Designing a minibinder against a Streptomyces SHS2 domain-containing protein

A tryptophan lies on a strand of the target, offering a broad aromatic ring amid several arginines. The target is an SHS2 domain-containing protein from Streptomyces, and the sequence used may be just one domain of it.

Target sequence: MTYAVADLGGGTTEVSVVADGVVQMTGYAGGGEASVGEFTPAQARELATALVRAADEAENLAPSEPVSVKAQDLRRGDVRDGDRSMTVDRVKVDEAISTAHVTWKSDAGRTWTQSYAMDTDIRLRRRGPQAAG

Starting binder, 68 residues: SLLAGLSEDDLLDLLDIARDRLEHNGLIGSRVSVDLKRKEFTFTFDPSVPEKTREEFVRNFYEMVRAN

A model of the two together, with the target as the first chain:
Amino acid sequence: MTYAVADLGGGTTEVSVVADGVVQMTGYAGGGEASVGEFTPAQARELATALVRAADEAENLAPSEPVSVKAQDLRRGDVRDGDRSMTVDRVKVDEAISTAHVTWKSDAGRTWTQSYAMDTDIRLRRRGPQAAG
Amino acid sequence: SLLAGLSEDDLLDLLDIARDRLEHNGLIGSRVSVDLKRKEFTFTFDPSVPEKTREEFVRNFYEMVRAN
Repeated sequence: MTYAVADLGGGTTEVSVVADGVVQMTGYAGGGEASVGEFTPAQARELATALVRAADEAENLAPSEPVSVKAQDLRRGDVRDGDRSMTVDRVKVDEAISTAHVTWKSDAGRTWTQSYAMDTDIRLRRRGPQAAG
Repeated sequence: SLLAGLSEDDLLDLLDIARDRLEHNGLIGSRVSVDLKRKEFTFTFDPSVPEKTREEFVRNFYEMVRAN
């Protein structure tokens, strides 16, 4: 069984069991040139852990400061900066009680409605598309 | 119970939401955990939080869950 992941540079990384409990990781640098690493199962598990940790760090490093918006300014498609991926489905502002009712949608499609003061700062991983696009 | 129909992903999403609610209700120092097998949330409030506030917070959280 070979597993493959595309990289940013147009290359791929392939991972497979090649024999006798050896995991092989082969990198293709966009032009077909390969680099090869062979790992024990234990080393492969250490690499997987390191990759997960590096991915978490990369997400936390960009941007250098969180993108923050007031709850009243949230719009459909905004993605919350949190442990779970939650996307704004709907915002209803009730100015009479200074409240924004925000419906978050999970990756599984279930929605959760939360109420915030209109001026509450909400940290976002990214902003959704504007009405023009 | 109210939580019985929720998947583990739903419960983890709710955990994140509960943490968000703690932060935005000024309950810094309080925390929440979930037991995925029992489908139970445990709220541990900072000692300074009045009992009435604790009860209202928990009630409002579960009202949000029921409404969705």

All structures and outcomes here were computed, and none was checked by experiment.

The starting binder laid its first helix across that tryptophan, the target's W112, and reached the target's R80, R84, R110 and R123 with acidic side chains. Its second helix and tail also touched W112. Each mutant was made from the best design so far, called the parent, and compared with it. All mutations were in the binder.

1. D9K was predicted to impair binding. D9, in the first helix, had formed a salt bridge and a backbone hydrogen bond with the target's R84, whereas lysine hardly reached it. Placing a positive charge near an arginine probably turned attraction into repulsion. The starting design remained the parent.

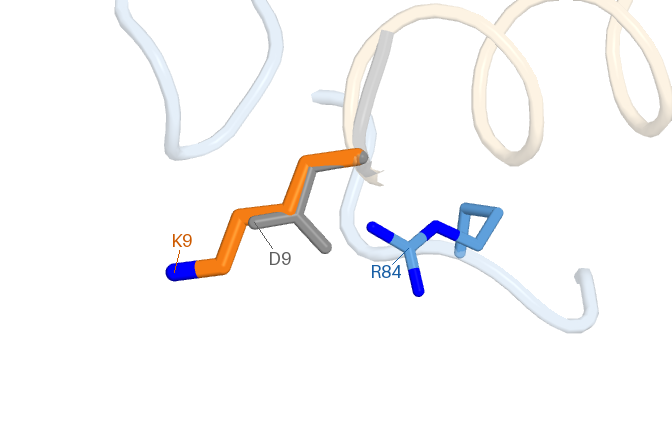
D9K beside the target's R84, with the old side chain gray, the new one orange and target residues blue, as in all close-ups. Here and below, any dashes link polar atoms that lie close in one sampled model; the discussion ignores those that don't recur across predictions.

2. D10M/H24E also impaired predicted binding and was dropped. Methionine lay against the target's R110 and W112 but could not keep the aspartate's salt bridge to R110. Further along the helix, glutamate retained the histidine's contact with target Y116 but lost those with T120 and the D121 backbone. The binder's D20 also lost its hydrogen bonds to target Q114 and Y116. Either mutation could have been responsible.

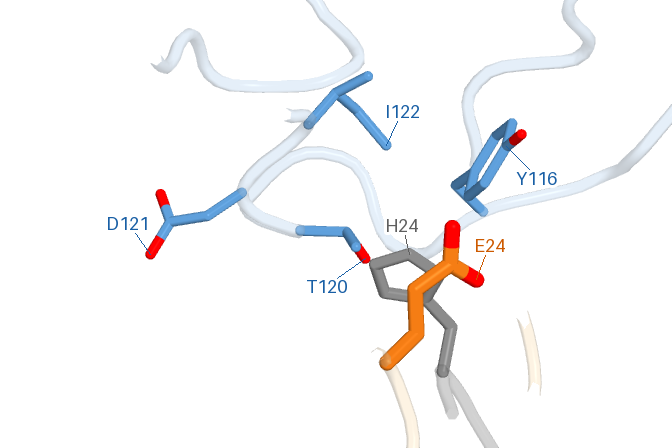
H24E with the target's Y116, T120, D121 and I122.

3. N60Q left predicted binding about the same, and the parent stayed. Neither amide at this position in the second helix made steady contact with the target, so an extra methylene presumably mattered little.

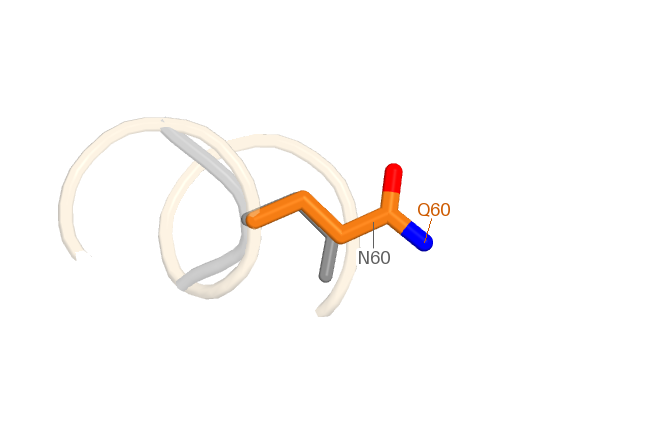
N60Q, with no target residue close enough to be drawn.

4. L14F was predicted to impair binding severely. The first-helix leucine had rested against the target's W112, and with phenylalanine the binder could not be placed reliably. Although aromatic rings often pair well, this spot may have required the size and shape of leucine.

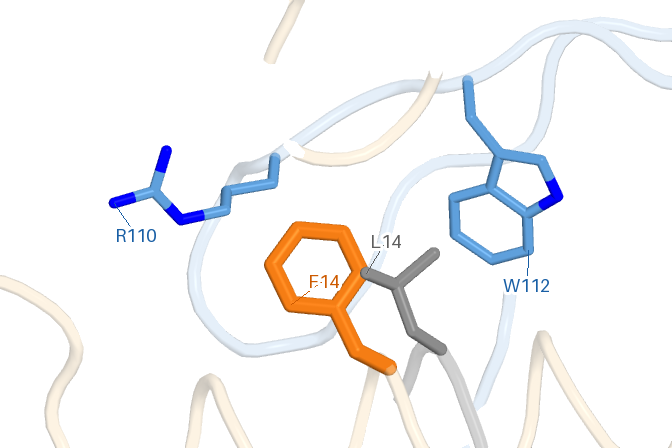
L14F near the target's R110 and W112.

5. H24D was predicted to improve binding and became the parent. Histidine had packed against the target's Y116 and T120 and hydrogen-bonded to the D121 backbone, while aspartate only grazed them. Elsewhere, the binder's D10 and D13 gained contacts with target W112, though D13 lost its hydrogen bond to S106. An acid may have suited the arginine-rich surface, but the contacts did not clearly explain the gain.

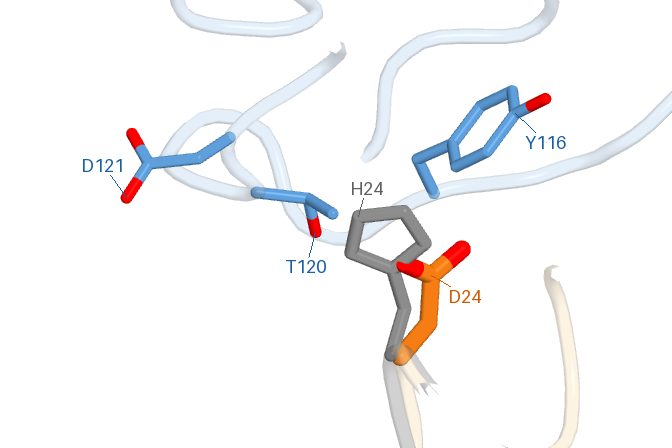
H24D with the target's Y116, T120 and D121.

6. With L6F, predicted binding was impaired, and the parent was kept. In the loop before the first helix, leucine and phenylalanine alike only brushed the target's R110, so the contacts offered no explanation.

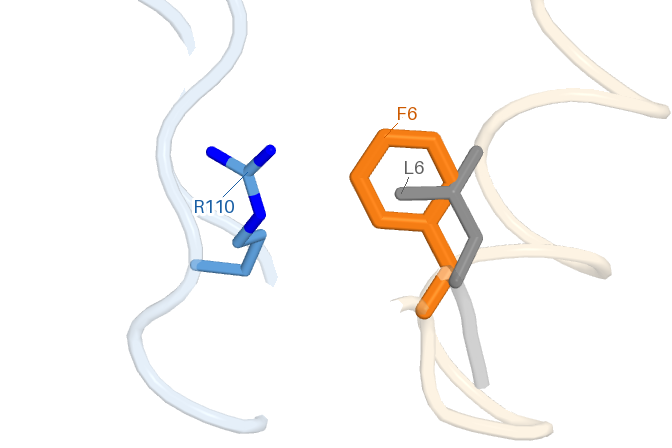
L6F beside the target's R110.

7. D10W was predicted to impair binding greatly. Tryptophan touched the target's R110 and W112, as aspartate had, but gave up the salt bridge to R110. The binder's L12 and D13 also lost packing against target R84 and M86, respectively. Bulk appeared to be a poor substitute for charge here.

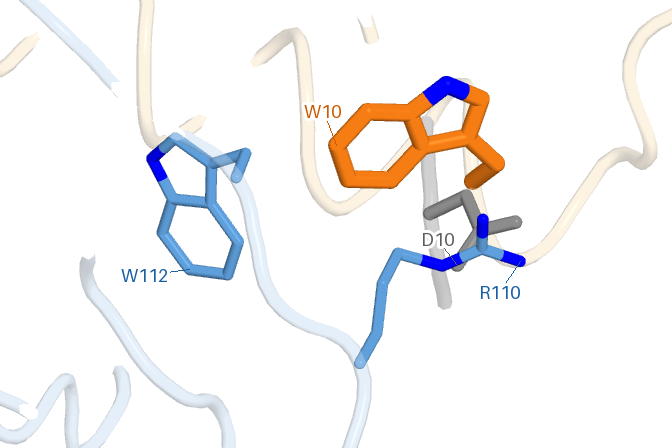
D10W with the target's R110 and W112.

8. I17A/R21K sharply impaired predicted binding. In the middle of the first helix, I17 had nestled against the target's M86, W112 and Q114, and R21 had hydrogen-bonded to Q114. The mutant had no dependable placement on the target. Alanine would remove much of the nonpolar surface, and lysine has different hydrogen-bonding geometry from arginine, but the two effects were not separated.

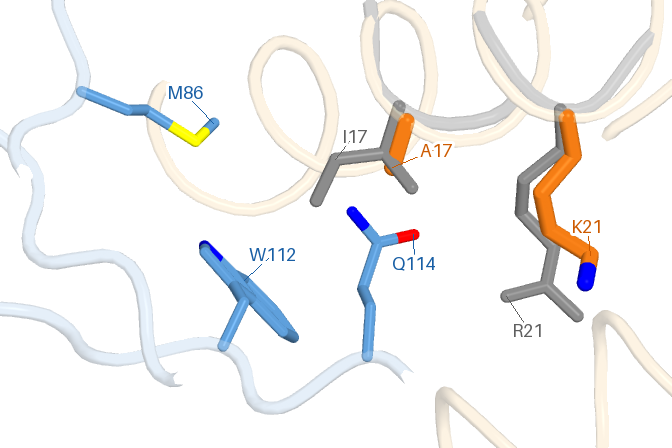
I17A/R21K, overlaid on the parent's pose, with the target's M86, W112 and Q114.

9. D10E/D16A was predicted to improve binding greatly, and both mutations were carried forward. The longer E10 preserved the salt bridge to the target's R110 and the packing against R110 and W112. D16 had formed a salt bridge with target R80 and hydrogen bonds to the D83 and R84 backbone, but it had also sat close to the negative charge of D83. Alanine simply packed against R84. The binder's D24 now paired with R80, and its D13 regained the hydrogen bond to target S106. Relief of charge repulsion was a plausible contributor, although neither mutation was tested alone.

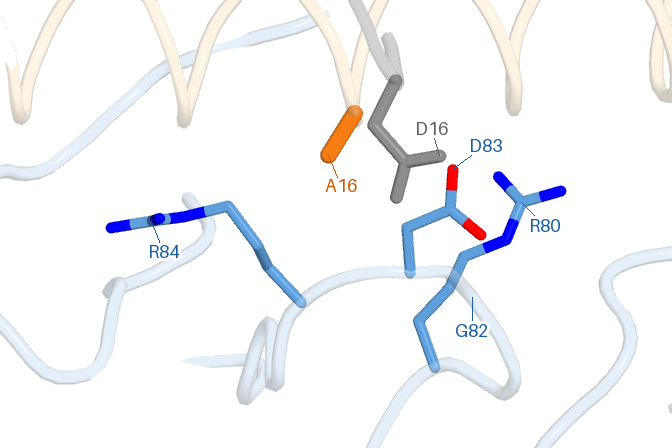
D16A with the target's R80, G82, D83 and R84.

10. For L14E/M64L, the prediction was a large impairment of binding. Position 14 left the target's W112 to form a salt bridge with R110, while position 64, in the second helix, moved from target Q114 to W112. The binder shifted, and its E10 lost packing against R110 and W112. The new charge pair did not make up for the changes, though the blame could not be divided between the mutations.

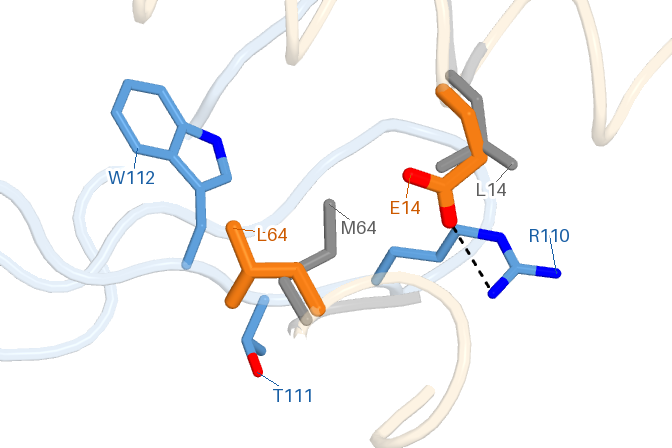
L14E/M64L with the target's R110, T111 and W112.

11. D13N was predicted to impair binding markedly. D13, in the first helix, had combined a salt bridge to the target's R84 with hydrogen bonds to S106 and W112 and packing against M86 and W112. Asparagine still hydrogen-bonded to R84 and touched M86, but lost the salt bridge and the links to S106 and W112. Because the two side chains are similar in size, the result pointed to the carboxylate itself.

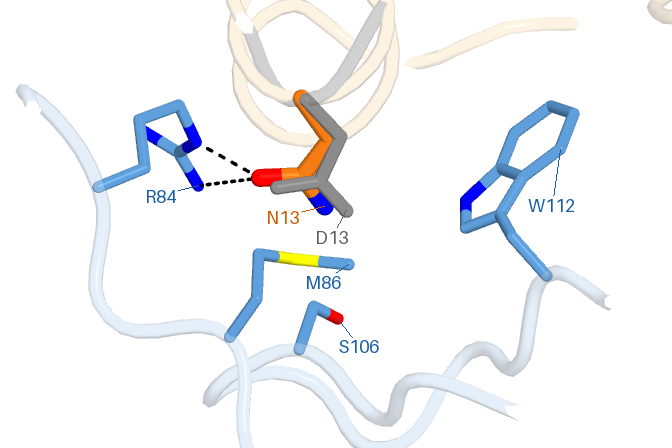
D13N with the target's R84, M86, S106 and W112.

12. D13Y likewise impaired predicted binding by a wide margin. Tyrosine lay against the target's R84, M86 and S106 without the aspartate's salt bridge or hydrogen bonds, and the binder's E10 lost touch with target W112. A small and a large neutral replacement had both fared badly, supporting a need for negative charge.

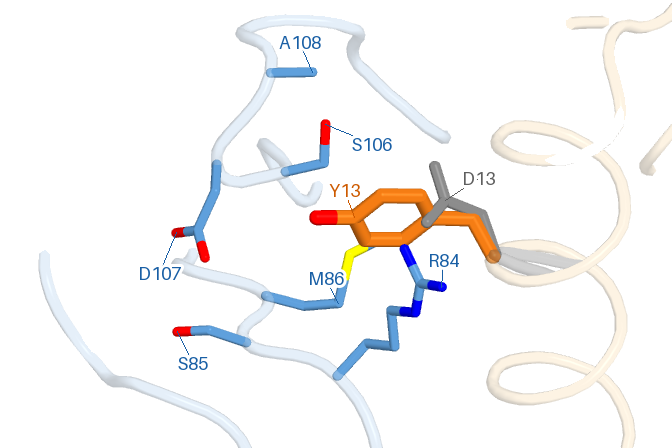
D13Y with the target's R84, M86, S106 and neighbors.

13. E10W was predicted to impair binding heavily. Again tryptophan contacted the target's R110 and W112 but forfeited the salt bridge, and the binder's D13 lost contacts with target M86 and S106. The same result from two parents suggested that the ring both removed a useful charge and disturbed its neighbors.

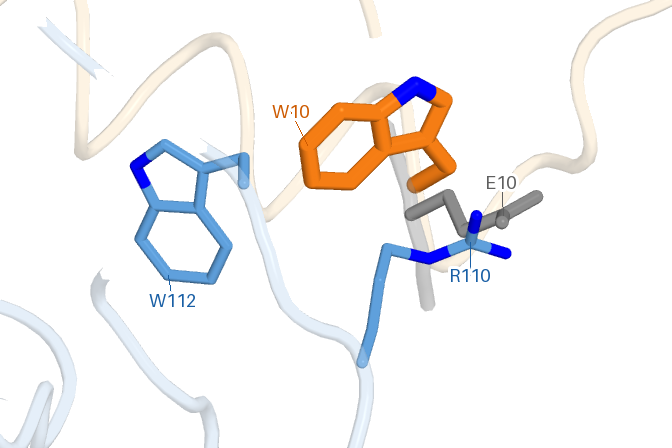
E10W with the target's R110 and W112.

14. D24A caused a large impairment in predicted binding. Alanine could not continue the aspartate's salt bridge to the target's R80, and no trustworthy complex emerged. With the binder's D16 already gone, D24 had probably become an important partner for that arginine.

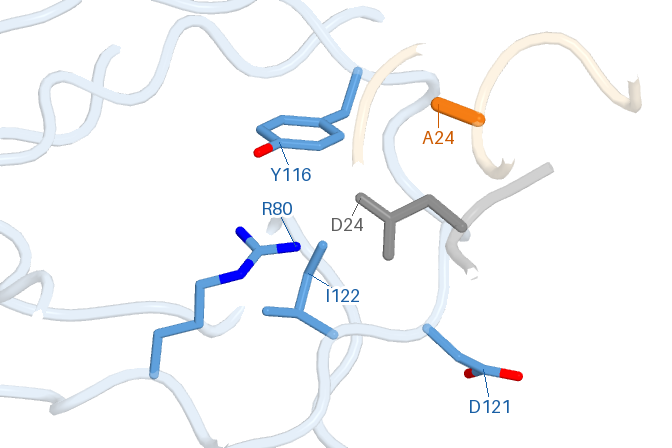
D24A with the target's R80, Y116, D121 and I122.

15. L14H/E23Q was predicted to impair binding substantially. It put a polar ring where leucine had met the target's W112 and neutralized the glutamate that had paired with target R123. The binder's position became uncertain. Given the earlier results at position 14, the histidine was a reasonable suspect, but it was not isolated.

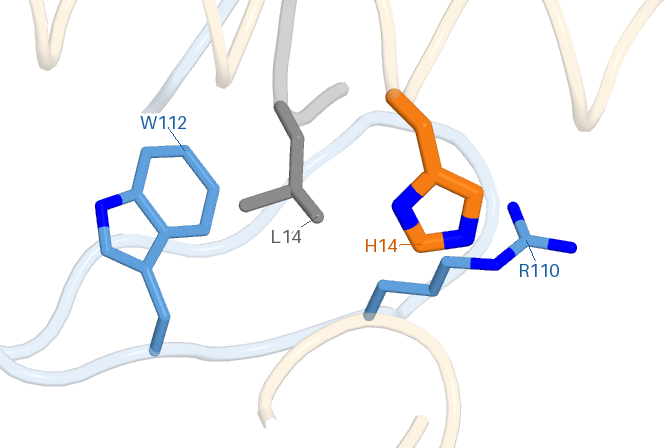
L14H near the target's R110 and W112.

16. E23R made little difference to predicted binding, so the parent stayed. Arginine gave up the salt bridge to the target's R123 and lay against it despite their like charges, while gaining a hydrogen bond to the target's D81 backbone. Either that bond compensated or the original salt bridge had contributed little.

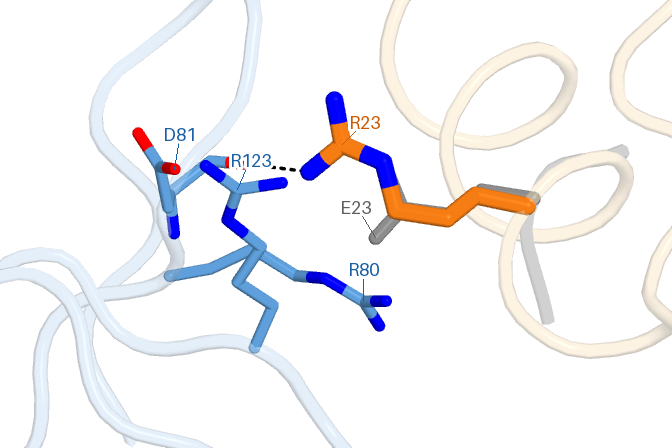
E23R with the target's R80, D81 and R123.

17. A16G was predicted to impair binding strongly. Alanine had packed against the target's R84, whereas glycine scarcely met R84 or M86. The binder shifted, and its E10 lost hold of target R110 and W112. Removing the methyl group probably cost both packing and helix stability, since glycine favors helices much less than alanine does.

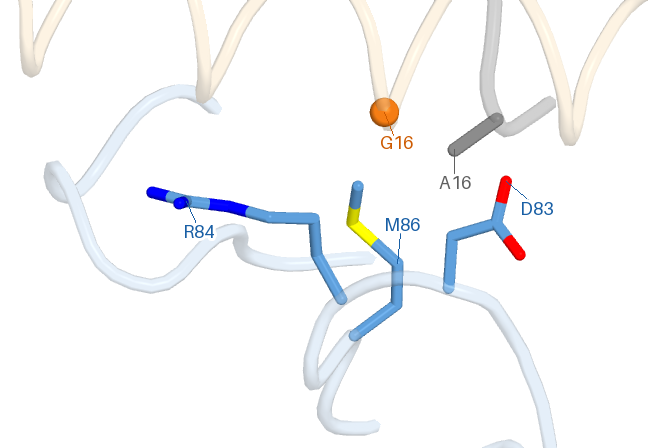
A16G with the target's D83, R84 and M86.

18. Predicted binding was essentially unchanged by L12I, which was not kept. Both first-helix side chains packed against the target's R84, although the binder's A16 lost its contact there in the mutant. This position seemed to tolerate either nonpolar shape.

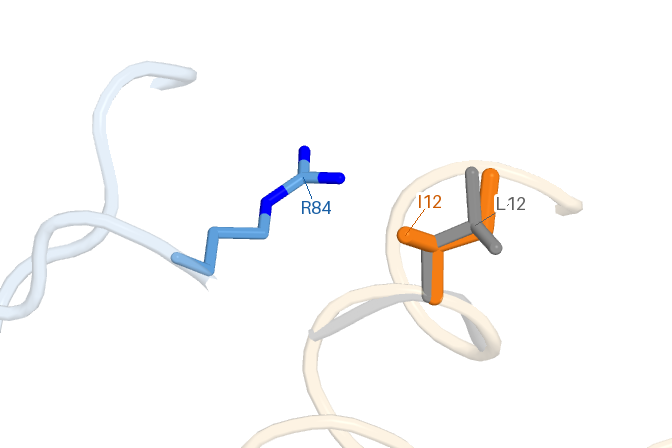
L12I beside the target's R84.

The best design was mutant 9, which carried D10E/D16A/H24D relative to the start. It was predicted to bind far better than the starting binder, with a confidently modelled interface.

Final binder: SLLAGLSEDELLDLLAIARDRLEDNGLIGSRVSVDLKRKEFTFTFDPSVPEKTREEFVRNFYEMVRAN

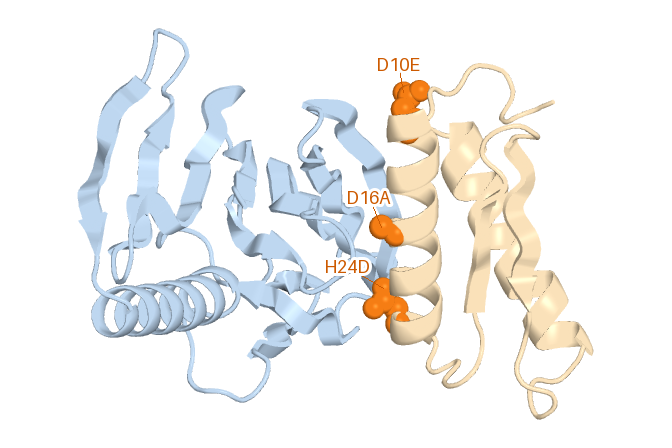
The final complex, with the target pale blue, the binder pale orange and side chains that differ from the start as orange spheres.

Overall, the predictions favored a helix with well-placed acids: aspartate at binder position 13 for the target's R84, S106 and W112, glutamate or aspartate at 10 for R110, and aspartate at 24 for R80. Between them, the binder's L14 and I17 supplied aliphatic surface against target W112, with I17 also meeting M86, though I17 was only mutated together with R21. Alanine at binder position 16 suited the space beside target R84, where glycine fared much worse and aspartate sat near the like charge of D83. Binder positions 12, 23 and 60 tolerated the single replacements tried.

The predictions argued against lysine at binder position 9, phenylalanine at 6 or 14, tryptophan at 10, and neutral residues at 13 or alanine at 24. Polar replacements at 14 also looked unpromising, though they were tested only in pairs. This target was modelled as preferring compact nonpolar packing on its tryptophan, surrounded by carboxylates that reach its arginines.